# Swapping side chains in a minibinder for an ECF sigma factor

The target was an RNA polymerase sigma-70 factor of the ECF subfamily, from the Bacteroidota/Chlorobiota group.

Target sequence: MTYTREEKYKIFNEELLPHADAMYNSALRLTLDEDDAKDLVQETYLKAFRFLDSFQQGTNAKAWLFRILKNSFINNFRKKSKEPAKIDYQEVESFYNSDEADNSRLSVTTDLRSETVHDKIGDEVANALNSLPVDFRIVIILCDIEGFTYEEMSKILDIPIGTVRSRLHRARNLLKEKLHDYAKKMGYLKNA

Starting binder sequence: MKTKRERQSSLKKRALELSKKYAEDPKKQAAALFFRIMAGLLEEFGNFKSVEELEERFDEVYE

Computed backbone of the complex, before any changes:
Amino acid sequence: MTYTREEKYKIFNEELLPHADAMYNSALRLTLDEDDAKDLVQETYLKAFRFLDSFQQGTNAKAWLFRILKNSFINNFRKKSKEPAKIDYQEVESFYNSDEADNSRLSVTTDLRSETVHDKIGDEVANALNSLPVDFRIVIILCDIEGFTYEEMSKILDIPIGTVRSRLHRARNLLKEKLHDYAKKMGYLKNA
Amino acid sequence: MKTKRERQSSLKKRALELSKKYAEDPKKQAAALFFRIMAGLLEEFGNFKSVEELEERFDEVYE
Repeated sequence: MTYTREEKYKIFNEELLPHADAMYNSALRLTLDEDDAKDLVQETYLKAFRFLDSFQQGTNAKAWLFRILKNSFINNFRKKSKEPAKIDYQEVESFYNSDEADNSRLSVTTDLRSETVHDKIGDEVANALNSLPVDFRIVIILCDIEGFTYEEMSKILDIPIGTVRSRLHRARNLLKEKLHDYAKKMGYLKNA
Repeated sequence: MKTKRERQSSLKKRALELSKKYAEDPKKQAAALFFRIMAGLLEEFGNFKSVEELEERFDEVYE
């Protein structure tokens, strides 16, 4: 399928962009970092536009987008695991902080710190999701947060539907134990 | 006396109601997710251990 440039712009704006909030919410829960989530969403939509000729109108646009999101996340995760990112911005941060020593004190207004990722989704949700293997985290997000059917998940993840069911079962059991421990610590549970 | 199947159906419905209630509170998102996945476990597998475990945790989380 080859779309004209005008058709691509229309499909992108009308069928893809409306899912941006869902894409961001899922990216945040996958990456557990607000800047990484924003980068992942931007990367996803850039790829979606670039490869729009692969999208079949009349099919599930949200599932197609989530397939791109998942592939991009997995690719980025593999790069970090194989090459733990020699990032020099630790030195840049030191240099950057010395520039702020110009009596500007703007960085002292750290009120924005209260809006971290953990403040947005809760420390224990973030910790529980972080404790899951990536393959398990993805199925929880797709099913229990985004509400995809098992058939849709099978297509998004390129795995048999039986694997979706078994993986989701295992992921839910792991997450249940983690979230139950949180509920006890925070006083949601009462001793009889 | 409710049958096991009737208890399971009742507990699933209650778990979904609690999940929706807690989802409205930004501070209770962990509880919302907990009950969402418990409802899913009850729906998909109907496990005896799952029903008994859920009943115990409901007694602990009634507020």

The site comprised helical target residues, including D144, Y150 and several from R165 to H180, and a loop bearing Y188, L189 and K190. The 63-residue binder laid its second helix against target R172, L175, K176 and L179, while its third helix ran past H180 to that loop. Residues numbered above 63 always belong to the target.

All structures and effects on binding described here came from structure prediction, not from experiments. Each round modified the best design so far, called the reference, and was compared with it.

## Round 1: A31I + I37V

This pair of swaps ranked better and became the reference. In helix 2, I31 offered target Y188 a larger nonpolar surface than alanine had. The shorter V37 kept R172 but gave up D144, L175 and K176. Meanwhile, binder A30 gained E124, and L33 gained I140 and I145. The helix may have settled differently, though neither swap could be credited alone.

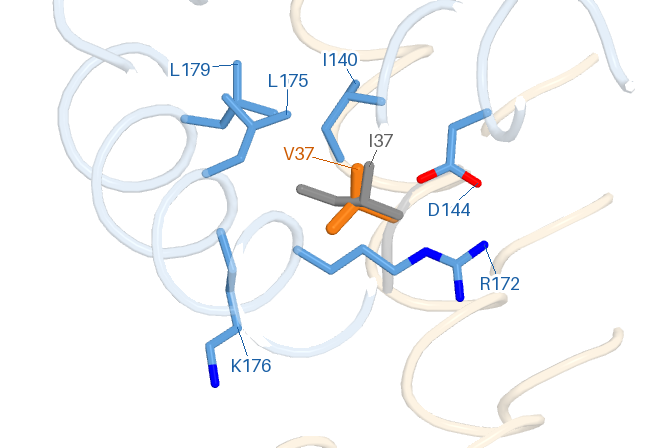
I37V near target D144, R172, L175 and K176, with the old side chain gray, the new one orange and target residues blue. These views use one predicted model apiece and draw its polar contacts as dashes; the text follows the consensus of the predictions, so the two can differ.

## Round 2: S50E

S50E was expected to help and was kept. The helix 3 serine had made no lasting target contact, and glutamate only grazed H169. Binder V37 regained K176, but these small changes did not clearly explain the improvement.

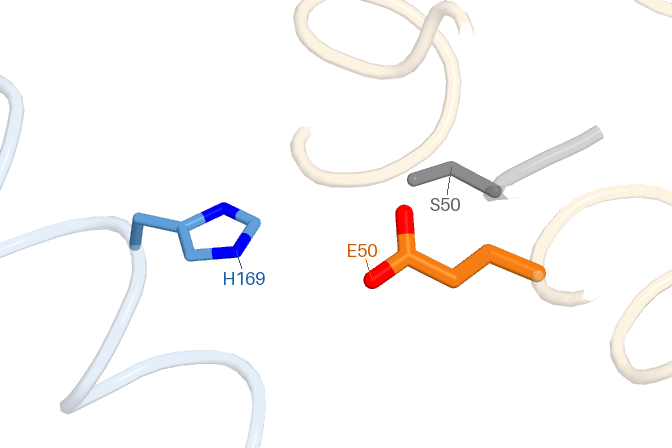
S50E beside target H169.

## Round 3: S9E + F34L + D59E

These swaps left the ranking about level and were not kept. In helix 2, F34 had rested on target L179 and H180, whereas leucine rested on K176 and L179, perhaps an even trade. E59 in helix 3 brushed K190, and position 9 in helix 1 stayed out of contact.

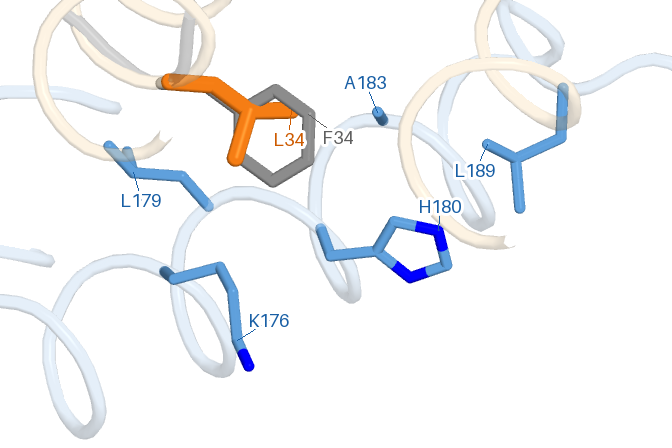
F34L among target K176, L179 and H180.

## Round 4: V37A + L42T + E44G

The combination ranked far worse and was dropped. V37 had touched target R172, L175 and K176, but alanine reached only R172. Glycine removed the hydrogen bond from binder loop residue E44 to Y150. Position 42 had no target partner either way, and binder L41 gained H169. Lost packing or a less stable helix could have contributed, but the effects were not separable.

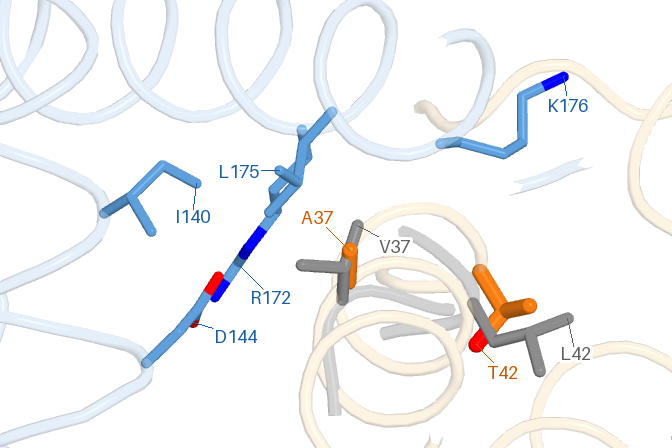
V37A and L42T with target R172, L175 and K176.

## Round 5: L41Y

L41Y was expected to hurt greatly, so leucine stayed. From helix 2, it had nestled against target R172, N173 and K176. The tyrosine variant could not be placed reliably. Arginine and lysine have nonpolar stems that suit leucine, and the space between them was probably ill shaped for a long, rigid ring.

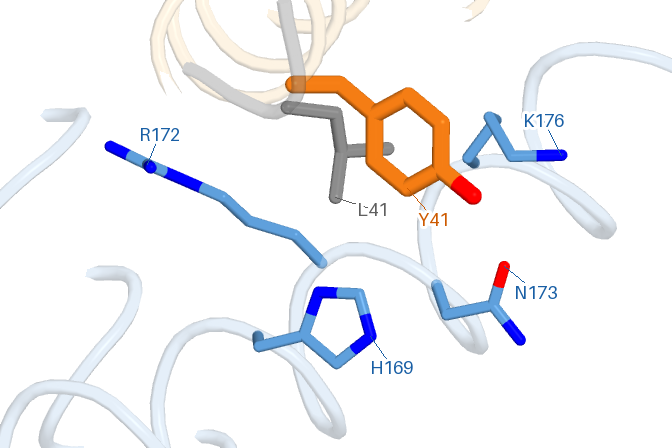
L41Y among target H169, R172, N173 and K176.

## Round 6: A30W + L41T

These two swaps ranked far worse and were discarded. Binder A30 had lain against target Y182, and L41 against R172, N173 and K176. No dependable complex emerged for the variant. Tryptophan may have crowded the interface, or the short, polar threonine may have failed to replace leucine's packing.

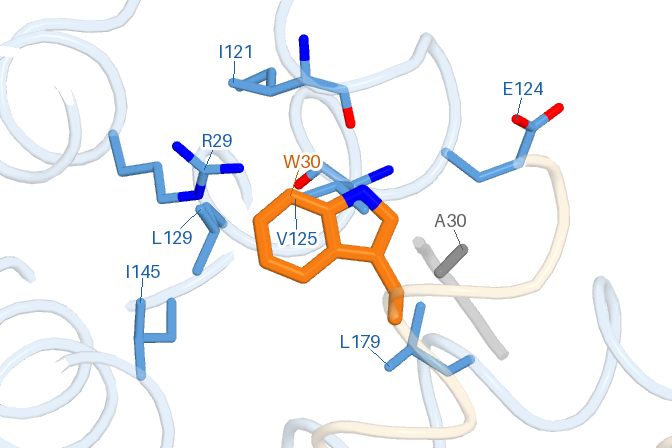
A30W, overlaid on the earlier design's pose, near target E124, V125, I145 and L179.

## Round 7: I31V + E44L + V61I

A far worse ranking followed these swaps, and the reference stood. V31 kept target Y188 but lost A183, while L44 could not hydrogen-bond to Y150. I61 in helix 3 met L189 as valine had, and binder V37 lost L175. Several losses may have added up.

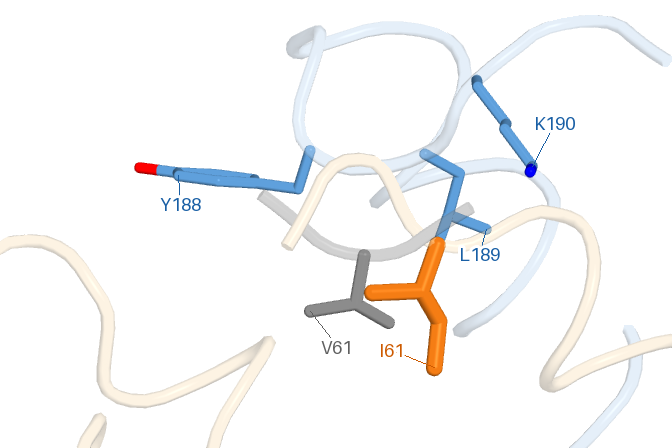
V61I beside target Y188, L189 and K190.

## Round 8: E44Q + F45V + E60R

This set was expected to hurt severely and was rejected. Binder E44 had bonded to target Y150, its loop neighbour F45 had no stable partner, and E60 in helix 3 had skimmed Y188 to K190. The variant's placement was uncertain. Removing two acids and adding arginine may have suited this lysine- and arginine-rich site poorly.

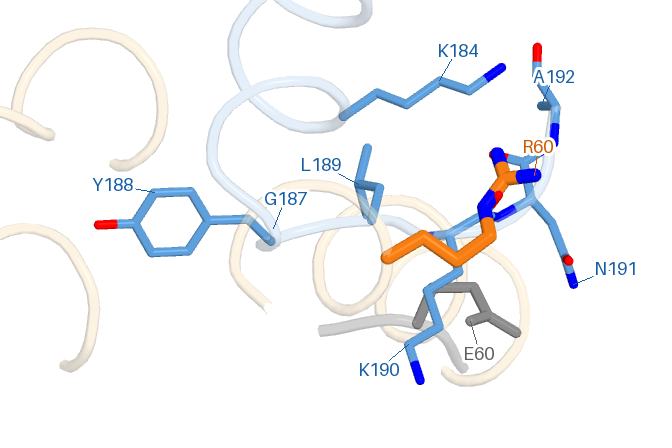
E60R, superimposed on the earlier design's pose, near target Y188, L189 and K190.

## Round 9: I31E + E53Y + E63R

The variant ranked far worse and was set aside. Binder I31 had covered target A183 and Y188, E53 in helix 3 had formed a salt bridge with K176 while lying near E177, and terminal E63 had grazed Y188. No reliable arrangement was found afterwards. Putting a charge on a nonpolar patch and removing the salt bridge were both plausible costs.

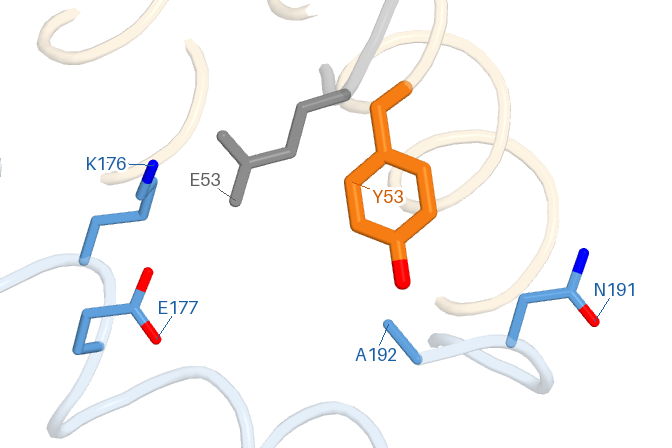
E53Y, laid onto the earlier design's pose, near target K176 and E177.

## Round 10: M38Q + E56L

Together these swaps ranked worse, and neither was kept. Q38 in helix 2 touched target K176 as methionine had, and position 56 in helix 3 remained without a partner. Binder R57, however, lost its salt bridge to E177 and its packing on H180. That indirect loss may have outweighed any relief as binder R36 and the similarly charged R172 moved apart.

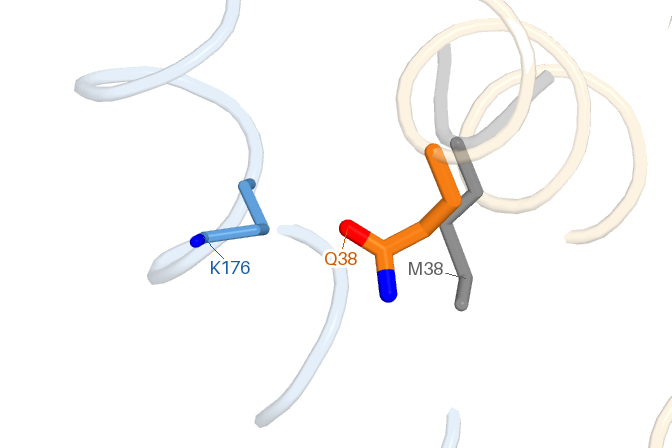
M38Q beside target K176.

## Round 11: F34L + D59E + E63Q

This trio ranked better and became the reference. L34 again exchanged target H180 for K176 while keeping L179. E59 gained a backbone hydrogen bond with K190, Q63 gave up a glancing contact with Y188, and binder E44 gained packing against Y150.

Round 3 had shared F34L + D59E, so the difference lay in adding E63Q, omitting S9E, or both. Each made the binder less negative than that variant, which may have mattered.

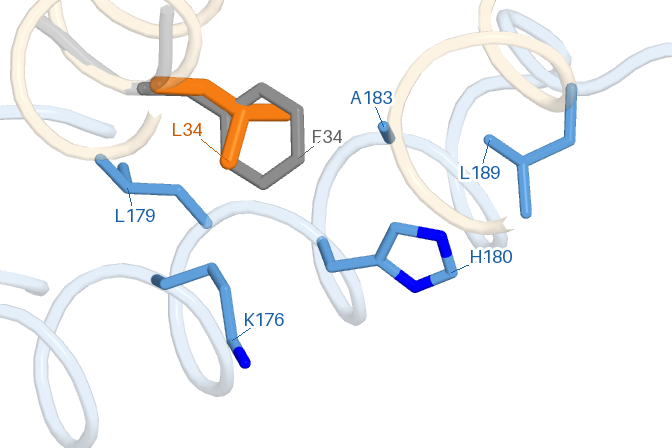
F34L with target K176, L179, H180 and A183.

## Round 12: E44V

On its own, E44V was expected to hurt greatly, and it was dropped. Glutamate had hydrogen-bonded to target Y150, leaned on it and formed a salt bridge with R165. With valine, the binder had no trustworthy placement. Lost polar contacts, or a branched, greasy side chain that fitted the loop badly, could have been responsible.

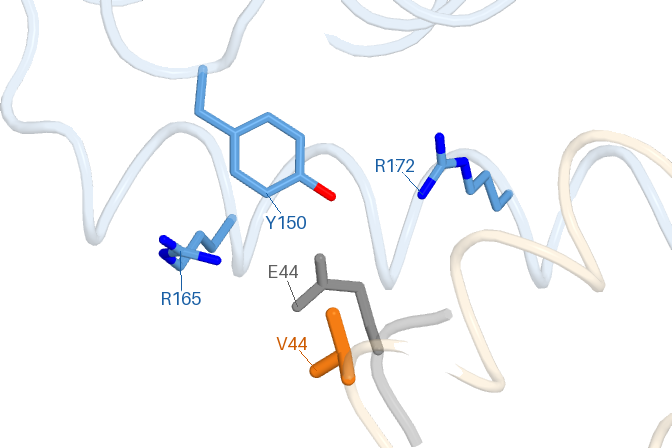
E44V, overlaid on the earlier design's pose, near target Y150, R165 and R172.

## Round 13: K28V

K28V ranked far worse, so lysine was retained. From the loop before helix 2, K28 had lain against target Y188, and the variant could not be positioned with confidence. Lysine's long, flexible chain can stretch along an aromatic ring, which valine probably could not imitate.

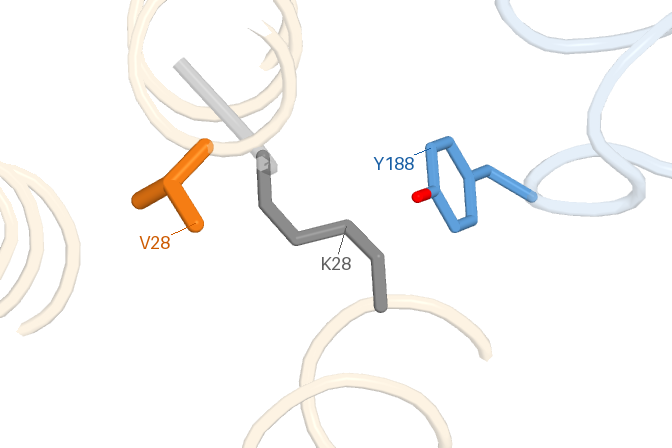
K28V beside target Y188.

## Round 14: K4L + M38I + E56K

These swaps were expected to help, and all three entered the reference. I38 kept the contact with target K176, while positions 4 (helix 1) and 56 stayed off the interface. The contacts changed near the binder's end. V61 traded packing on L189 for a backbone-to-backbone hydrogen bond with K190, and Y62 packed against and hydrogen-bonded to H180 as E60 lost its bond there. Helix 3 may have shifted, but no single swap could be identified as the cause.

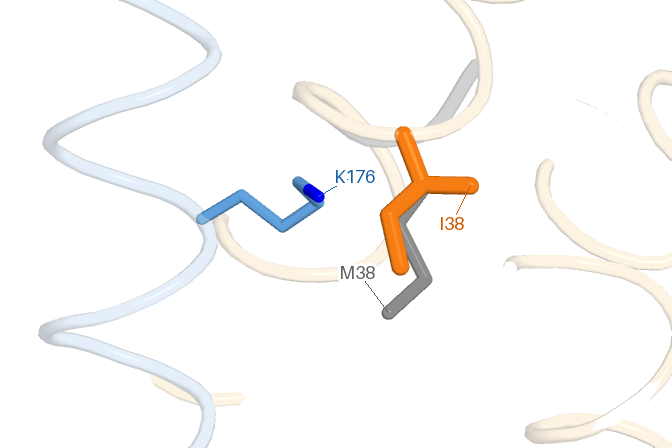
M38I beside target K176.

## Round 15: S9E + K13R + E44G

The result ranked about the same, leaving the reference unchanged. Positions 9 and 13 in helix 1 had no target partners before or after. G44 lost Y150 and R165, while binder E53 gained a salt bridge with K176, possibly in compensation.

E44's contacts were thus dispensable in this setting. This suggested that round 12 partly reflected valine itself, and that E44G need not have caused the fall in round 4.

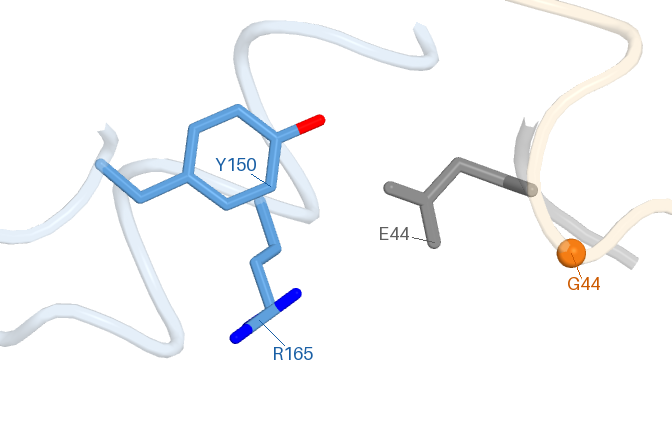
E44G near target Y150 and R165.

## Round 16: R57H

R57H ranked worse and was not adopted. Arginine had formed a salt bridge with target E177 and rested on H180, despite the nearby positive charge of K176. Histidine touched K176 and H180 but lost the bridge. Binder Y62 also lost H180, and V61 returned to L189 at the expense of its K190 bond. Arginine's reach and charge probably helped position this end of the binder.

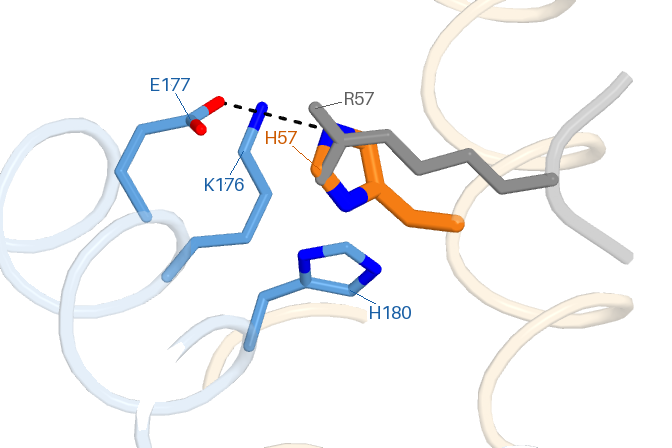
R57H among target K176, E177 and H180.

## The resulting design

The best design came from round 14 and ranked far better than the start, with a confidently predicted interface. It carried K4L + A31I + F34L + I37V + M38I + S50E + E56K + D59E + E63Q.

Final binder sequence: MKTLRERQSSLKKRALELSKKYAEDPKKQAIALLFRVIAGLLEEFGNFKEVEELEKRFEEVYQ

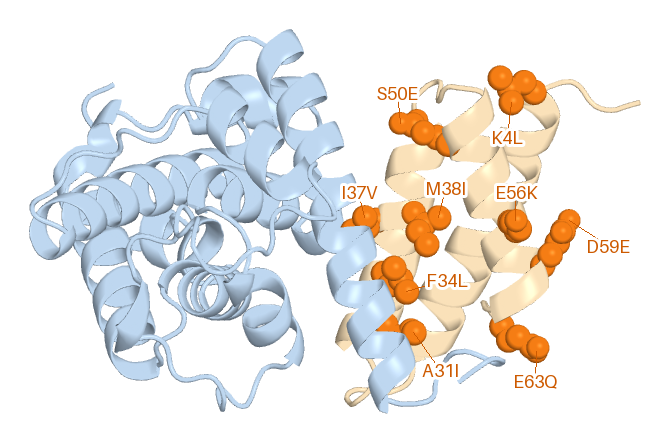
The final complex, with the target pale blue, the binder pale orange and side chains that differ from the start as orange spheres.

## What this target wants from a binder

The predictions favored a helix with a face of medium-sized aliphatic side chains: binder I31 on target A183 and Y188, L33 and L34 around L179, and V37, I38 and L41 along the stems of R172 or K176. At one end, a small A30 met E124 and Y182, and a long K28 met Y188.

Polar contacts bordered this face in the favored model. Binder R36 paired with target D144, R57 with E177, Y62 with H180, and the V61 backbone with K190. E44 suited Y150 and R165, although glycine was tolerated in one combination.

The clearest swaps to avoid were those predicted to hurt on their own: L41Y, E44V, K28V and, less severely, R57H. Bulk at position 30, charge at 31, alanine at 37 and polar residues at 38 or 41 were disfavored only alongside other swaps, so those warnings were less certain.